The target is a nucleotidyltransferase-like protein from Marinimicrobium, possibly a single domain of it.

Target sequence: MTNNDLDRLSAHLANRFPELEICALIGSRARGDAHPDSDWDFAIQWVKAPNDTWSTLTQTETLRLDLANWLSVPAEAIDLVELPTAGLAMRAAVAEEGLPLITRLPWFHFLSRTWRDLEEHYWNDVYAA

Starting binder, a 63-residue minibinder: MEEKEEMKEYLIEQVRNVKWRAEIIDFIKEKRGHHHGGDHTEKAIKILEKILKHWAKLLDEFQ

In silico complex, binder last:
Amino acid sequence: MTNNDLDRLSAHLANRFPELEICALIGSRARGDAHPDSDWDFAIQWVKAPNDTWSTLTQTETLRLDLANWLSVPAEAIDLVELPTAGLAMRAAVAEEGLPLITRLPWFHFLSRTWRDLEEHYWNDVYAA
Amino acid sequence: MEEKEEMKEYLIEQVRNVKWRAEIIDFIKEKRGHHHGGDHTEKAIKILEKILKHWAKLLDEFQ
């Protein structure tokens, strides 16, 4: 996938999913070591809806199908990681390697929280020794 | 105050103290020497050094 393709996908997502506040390409496709049959991995975060878990599940499934259609792959080839439930190791991988398709304020909040939490973790390792 | 301005101020504060944190790391490395060469702590130090660079880059990208 070229940089021009990523820009077109970014525009598509911003238009079709206004409540998608974070979307970053991750995994082998982001690292540049993917095979043609590799999955498409994305890290995502929705604007919090105050009162509807059902709506969140529906949004994520709709996004998966839309991405599959846009990329011309089976839906099973799309793997979505929801950042609010991700552990620190996954957050770190996203922050280090992720290629953001949506670069609004929530992305920068995610990066800053991740760097803060990682630094705190490793300072504890250093001082405990 | 807008959320963007609050985030900018937060990042400036984080970056302002990067130099002092880097100096602490250098001091720790000097005190450890080869005699204490624990792989776990050495790996943590290297990761901390990378994170300090990430803070500066994040501020640059945000602006």
């Amino acid at each position: 996938m070229t940089n021009n393709d990523l820009d077109r996908l970014s525009a598509h997502l911003a238009n079709r999913f206004p409540e998608l506040e974070i979307c970053a390409l991750i995994g082998s496709r982001a690292r540049g070591d993917a095979h043609p049959d590799s999955d498409w991995d994305f890290a995502i975060q929705w604007v919090k809806a105050p009162n509807d878990t059902w709506s969140t599940l529906t949004q994520t499934e709709t996004l998966r199908l839309d991405l599959a259609n846009w990329l011309s792959v089976p839906a099973e080839a799309i793997d979505l990681v929801e950042l609010p439930t991700a552990g620190l190791a996954m957050r770190a991988a996203v922050a280090e390697e992720g290629l953001p398709l949506i670069t609004r304020l929530p992305w920068f909040h995610f990066l800053s929280r991740t760097w803060r939490d990682l630094e705190e973790h490793y300072w504890n390792d250093v001082y405990a020794a | 105050m807008e959320e963007k301005e609050e985030m900018k101020e937060y990042l400036i504060e984080q970056v302002r103290n990067v130099k002092w944190r880097a100096e602490i790391i250098d001091f720790i490395k000097e005190k450890r020497g080869h005699h204490h060469g624990g792989d776990h702590t050495e790996k943590a130090i290297k990761i901390l050094e990378k994170i300090l660079k990430h803070w500066a880059k994040l501020l640059d990208e945000f602006q």

Every structure and every binding effect described here is a computer prediction; nothing has been measured at the bench.

## Candidate 1: E3A and I28L

With E3A and I28L, the predicted affinity of the binder for the target falls sharply, so the template stays as it is. Both positions are on the binder's helix 1. Glu3 lies against the target's Leu105, and Ala3 only grazes it. Ile28 touches the target's Val126, and Leu28 holds no steady contact. The binder's Ile24 and Ile25 also come away from the target's Trp123. A likely reason is lost packing, since alanine is much smaller than glutamate, but the two substitutions can't be separated.

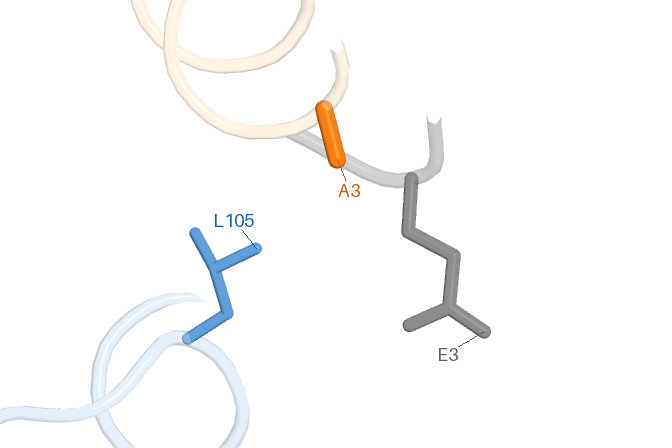
Close-up of E3A near the target's Leu105, with the old side chain in gray, the new one in orange and the target in blue. Dashes in these pictures mark polar contacts in a single prediction; the text counts only contacts that most of the models share.

## Candidate 2: K4E and L11I

Next to the template, the K4E and L11I variant is predicted to bind the target far worse, and it is dropped. On helix 1, Lys4 packs against the target's Leu105, while Glu4 finds no steady partner. Ile11 does gain contact with the target's Phe108, where Leu11 had only brushed Ser112. The whole binder shifts, though: Met7 leaves the target's His109 and Ile24 leaves its Trp123. The new contacts, including a salt bridge from the binder's Glu3 to the target's Arg104, apparently don't make up for that.

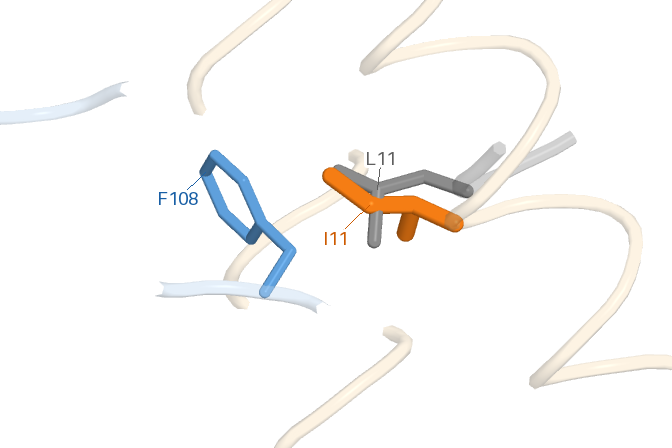
Close-up of L11I near the target's Phe108, with the old binder laid onto the new pose.

## Candidate 3: D60S

The predicted outcome of D60S for engagement of the target is a large loss, and the template is kept. Asp60 is near the end of helix 2 and has no steady contact with the target. With Ser60, the model no longer places the binder with any confidence. The contacts don't explain why a residue that touches nothing should matter this much.

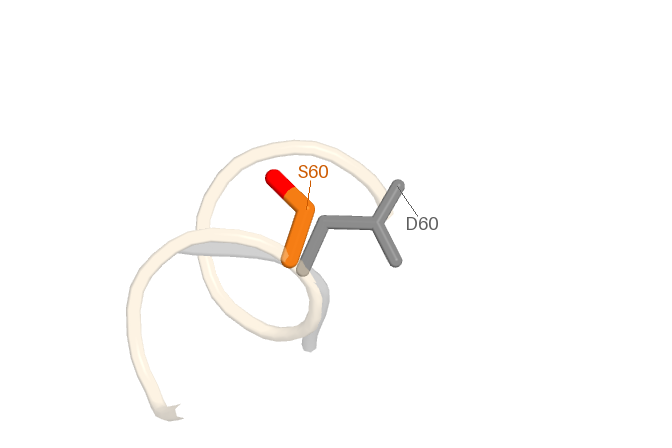
Close-up of D60S, with the variant laid onto the template's pose and no target residue close enough to be drawn.

## Candidate 4: E2T

The model suggests that E2T leaves affinity for the target higher than before, and this variant becomes the new template. Residue 2 is in the loop ahead of helix 1. Neither Glu2 nor Thr2 has a steady contact with the target, so the contacts give no reason for the gain. It is a single substitution, so the predicted effect does at least belong to it alone.

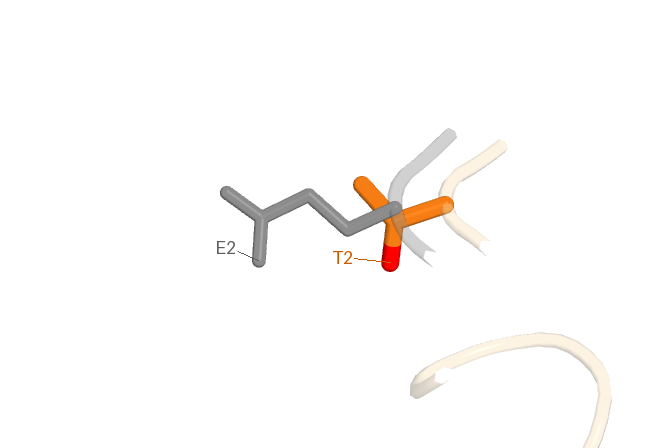
Close-up of E2T, with no target residue close enough to be drawn.

## Candidate 5: M7L, I25F, H34K and A56K

With M7L, I25F, H34K and A56K, the predicted affinity of the binder for the target falls a long way, and the template holds. On helix 1, Leu7 keeps the target's Leu105 and Phe108 but trades His109 for Arg104, and Phe25 still packs on Trp123. Lys34 and Lys56 touch nothing steadily, as was true of His34 and Ala56. The pose shifts, and the binder's Leu48 on helix 2 loses the target's Tyr122 and Trp123. That lost aromatic contact may be part of the problem, but four substitutions at once leave the cause open.

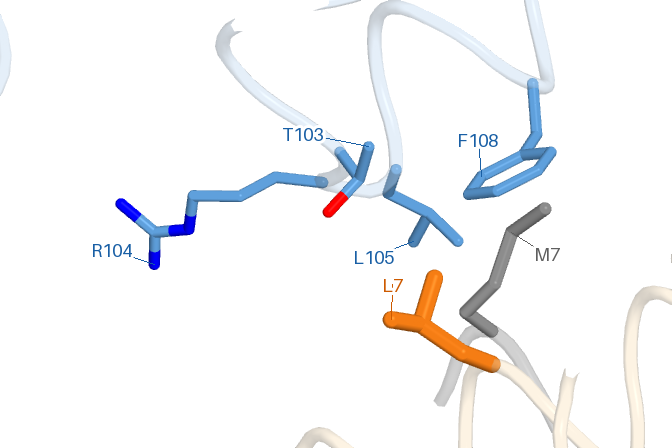
Close-up of M7L near the target's Thr103, Arg104, Leu105 and Phe108, with the old binder laid onto the new pose.

## Candidate 6: L52H and F62Y

Next to the template, the L52H and F62Y variant is predicted to bind the target much worse, and it is set aside. Both positions are on helix 2. Phe62 packs on the target's Leu105 and Phe108, and Tyr62 loses both. Leu52 only grazes the target's Glu119, and His52 doesn't reach it steadily. The binder's His54 also lets go of the target's Glu96, hydrogen bond included. The added hydroxyl of tyrosine may suit a greasy contact poorly, though L52H could be as much to blame.

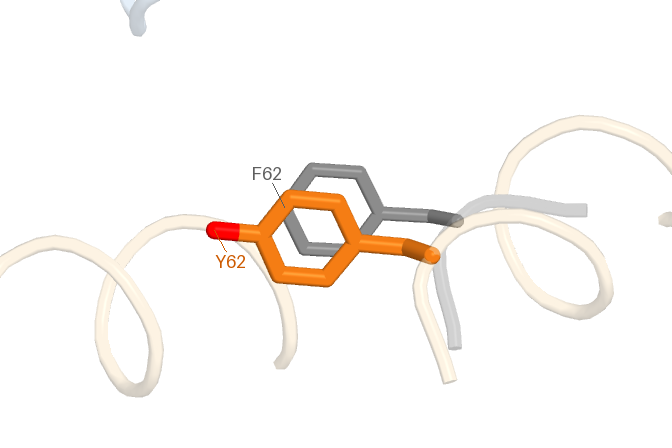
Close-up of F62Y, with the old binder laid onto the new pose and no target residue close enough to be drawn.

## Candidate 7: K4G, L11P, I25Y and I51V

The predicted outcome of K4G, L11P, I25Y and I51V for engagement of the target is a severe loss, and the template is unchanged. In the template, Ile25 packs on the target's Trp123 and Ile51 on its Leu118 and Glu119, while Lys4 and Leu11 make only glancing contact. The model gives no trustworthy pose for the variant, so there are no new contacts to compare. Proline and glycine both tend to disrupt helices, and two of them in helix 1 are a plausible cause.

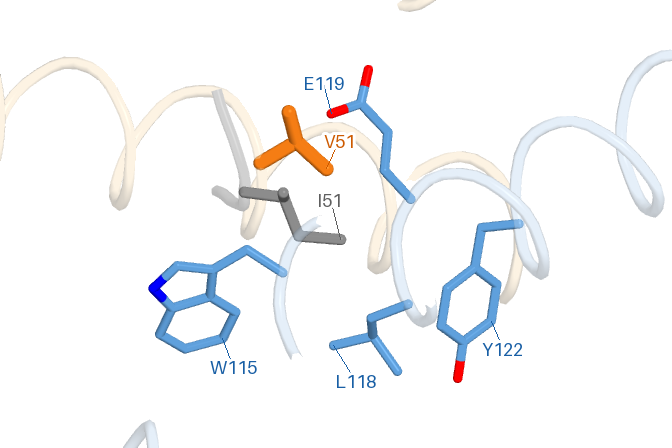
Close-up of I51V near the target's Trp115, Leu118, Glu119 and Tyr122, with the variant laid onto the template's pose.

## Candidate 8: K4R, I47F, I51M and H54R

The model suggests that K4R, I47F, I51M and H54R leave affinity for the target higher than before, and the set is carried forward as the new template. Three of the four are on helix 2. Phe47 keeps the target's Tyr122 and adds Glu119. Met51 swaps Leu118 for Trp115 and keeps Glu119. Arg54 replaces histidine's hydrogen bond to the target's Glu96 with a salt bridge and still packs on Trp115. On helix 1, Arg4 has no steady contact, and the binder's Arg21 loses its salt bridge to Glu119. The opposite charges of Arg54 and Glu96 probably help, but no variant isolates that pair.

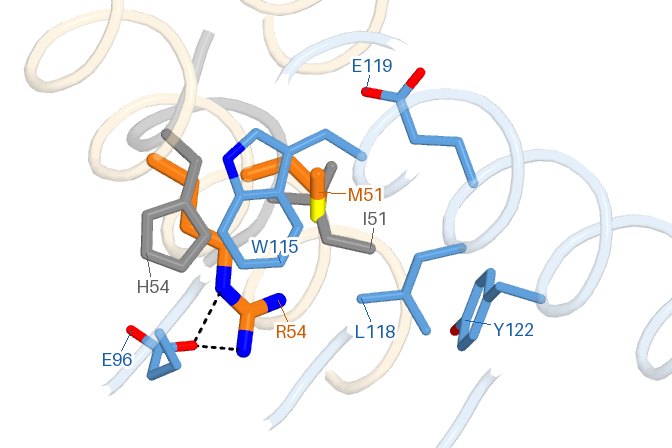
Close-up of I51M and H54R near the target's Glu96, Trp115, Leu118, Glu119 and Tyr122.

## Candidate 9: M7L and I25W

With M7L and I25W, the predicted affinity of the binder for the target rises, and this variant becomes the template. Both are on helix 1. Ile25 had been reduced to grazing the target's Trp123, and Trp25 packs on it properly. Leu7 keeps Phe108 and His109 but gives up Leu105. The larger aromatic side chain at 25 is a reasonable explanation, although M7L came along with it.

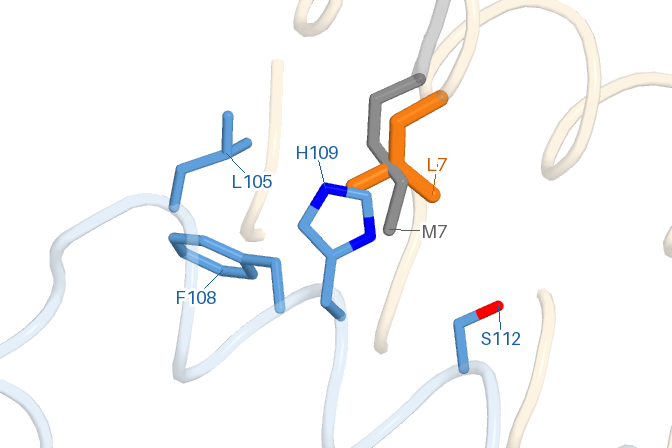
Close-up of M7L near the target's Leu105, Phe108, His109 and Ser112.

## Candidate 10: L11F and L58F

Next to the template, the L11F and L58F variant is predicted to bind the target far worse, and it goes no further. Phe11 on helix 1 gains the target's Phe108 and Ser112, where Leu11 barely met Ser112. Phe58 on helix 2 keeps Leu111, drops Ser112 and picks up Ala95 and Trp115. On paper the contacts grow, so they don't explain the loss. One guess is that two bulkier rings don't fit comfortably here.

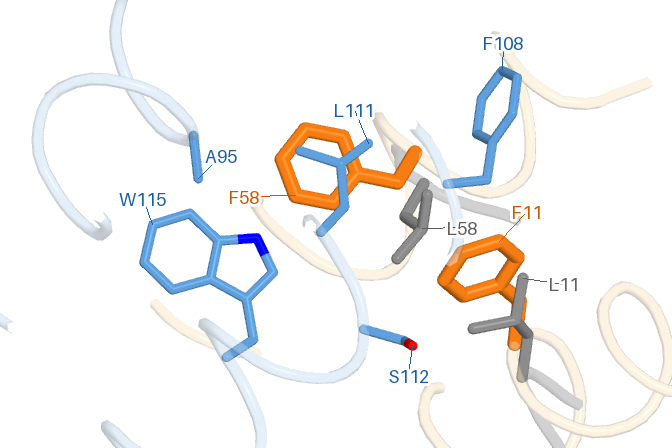
Close-up of L58F and L11F near the target's Ala95, Phe108, Leu111, Ser112 and Trp115.

## Candidate 11: R21W and R54I

The predicted outcome of R21W and R54I for engagement of the target is a large loss, so the template stands. Arg21 on helix 1 only skims the target's Trp123, while Arg54 on helix 2 has the salt bridge to Glu96 and packs on Trp115. The variant has no reliable pose. Isoleucine carries no charge and can't form that salt bridge, which may matter, but R21W is mixed in.

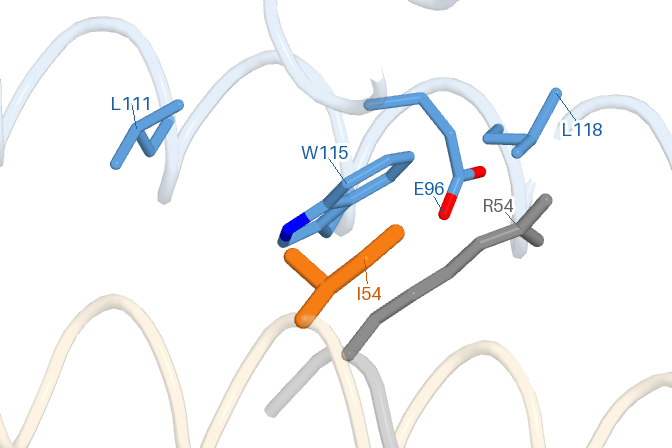
Close-up of R54I near the target's Glu96, Leu111, Trp115 and Leu118, with the variant laid onto the template's pose.

## Candidate 12: E3V, V18N, L48D and R54N

The model suggests that E3V, V18N, L48D and R54N leave affinity for the target lower than before, and the template is retained. Val3 still packs on the target's Leu105 but loses Glu3's hydrogen bond to His109. Asn18 grazes Glu119 just as Val18 did. Asp48 hardly meets Trp123, which Leu48 packs against, and Asn54 keeps Trp115 without the salt bridge to Glu96. The binder's Lys50 forms a new salt bridge to Glu96, and Arg21 one to Glu119. Putting a charge at 48, against an aromatic ring, is one likely cost among several.

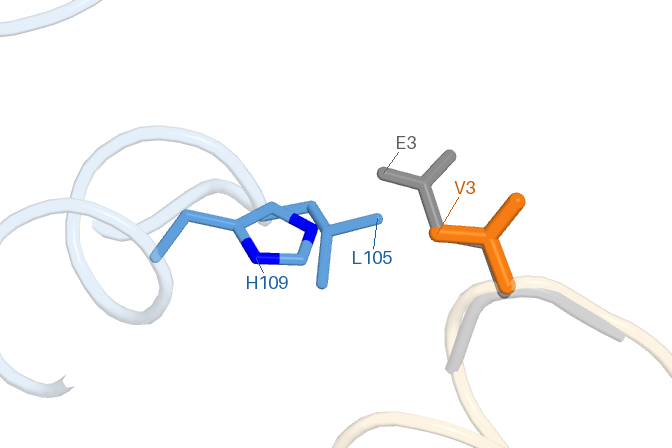
Close-up of E3V near the target's Leu105 and His109.

## Candidate 13: R21D

With R21D, the predicted affinity of the binder for the target stays about where it was, and the template isn't replaced. Arg21 barely reaches the target's Trp123, and Asp21 has no steady contact at all. Little was there to lose, which probably explains the flat result even with the charge reversed.

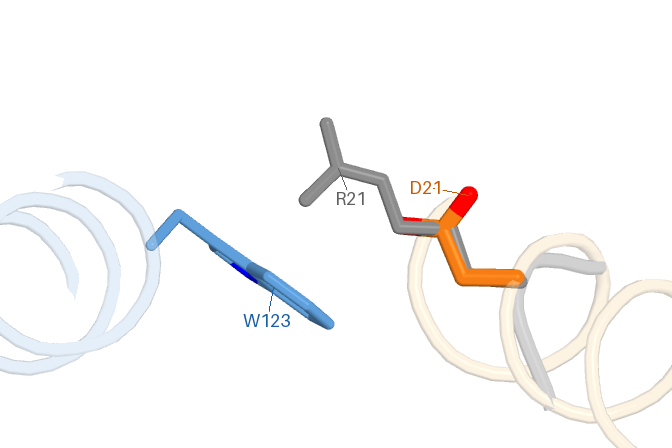
Close-up of R21D near the target's Trp123.

## Candidate 14: A44N and F62L

Next to the template, the A44N and F62L variant is predicted to bind the target about equally well, so the template remains. On helix 2, Asn44 keeps the backbone hydrogen bond to the target's Tyr122 and adds side-chain ones to Tyr122 and Tyr127. Leu62 holds Phe108 but loses Leu105, and the binder's Trp25 loses its packing on Trp123. Gains and losses may simply cancel.

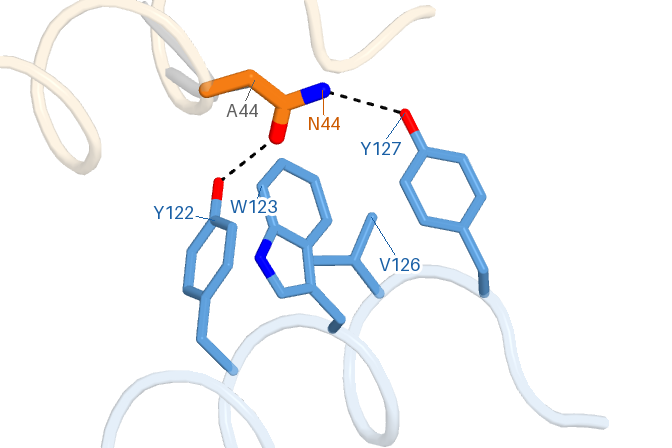
Close-up of A44N near the target's Tyr122, Trp123, Val126 and Tyr127.

## Candidate 15: K43S and E61Q

The predicted outcome of K43S and E61Q for engagement of the target is essentially no change, and the template is kept. Lys43 on helix 2 just touches the target's Tyr122, while Ser43 hydrogen-bonds to it through both backbone and side chain. Gln61 grazes Phe108, as Glu61 did, and also Leu111. The extra polar contacts seem to add little.

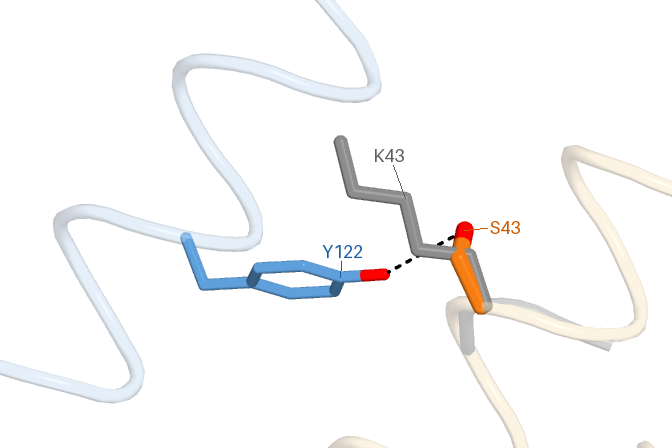
Close-up of K43S near the target's Tyr122.

## Candidate 16: A44S and E61Q

The model suggests that A44S and E61Q leave affinity for the target roughly where it was, and the template is again unchanged. Ser44 keeps Ala44's backbone hydrogen bond to the target's Tyr122 and its packing on Trp123, and adds a side-chain hydrogen bond to Tyr122. Gln61 again only brushes Phe108 and Leu111. As before, one more hydrogen bond at Tyr122 brings no clear predicted gain.

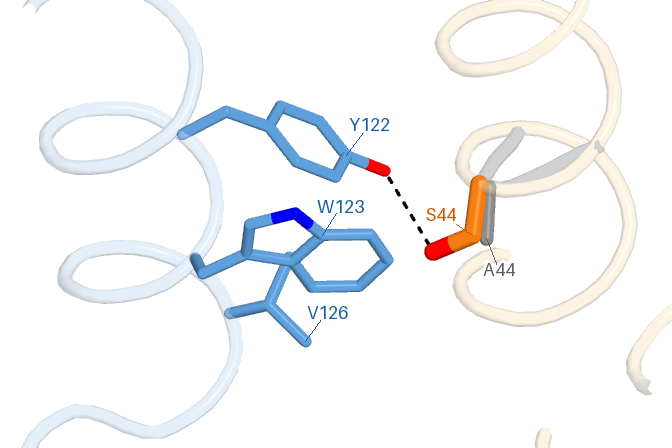
Close-up of A44S near the target's Tyr122, Trp123 and Val126.

## The best design and what this target wants

The best design is the template set by M7L and I25W, which also carries E2T, K4R, I47F, I51M and H54R. It is predicted to bind far better than the starting binder: MTEREELKEYLIEQVRNVKWRAEIWDFIKEKRGHHHGGDHTEKAIKFLEKMLKRWAKLLDEFQ

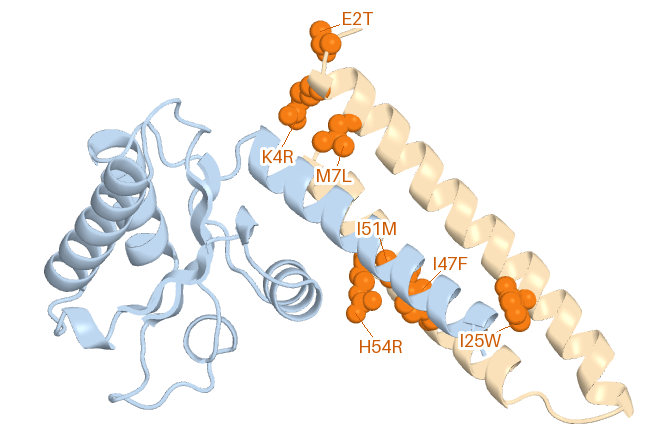
The whole final complex, with the target in pale blue, the binder in pale orange and the side chains that differ from the start as orange spheres.

The predictions favor two binder helices laid over a largely greasy, aromatic surface. On helix 1, position 7 suits a medium-sized hydrophobic residue, and 25 does best with Trp against the target's Trp123, though Phe and Tyr were only tried in mixed sets. Keep Glu3, since both sets that replaced it do worse.

On helix 2, the favored side chains are Phe47, Leu48, Met51, Trp55 and Leu58, with a hydrophobic residue at 62, where Phe and Leu are both tolerated but Tyr came in a losing pair. Arg54 looks valuable opposite the target's Glu96: both sets that removed it do worse, though never on its own.

Avoid Pro or Gly within helix 1, a charge at 48, and extra bulk at 11 and 58 together. Leave Asp60 alone, even though its effect is unexplained. Positions 21, 43, 44 and 61 have more freedom, and extra hydrogen bonds to Tyr122 aren't predicted to pay off.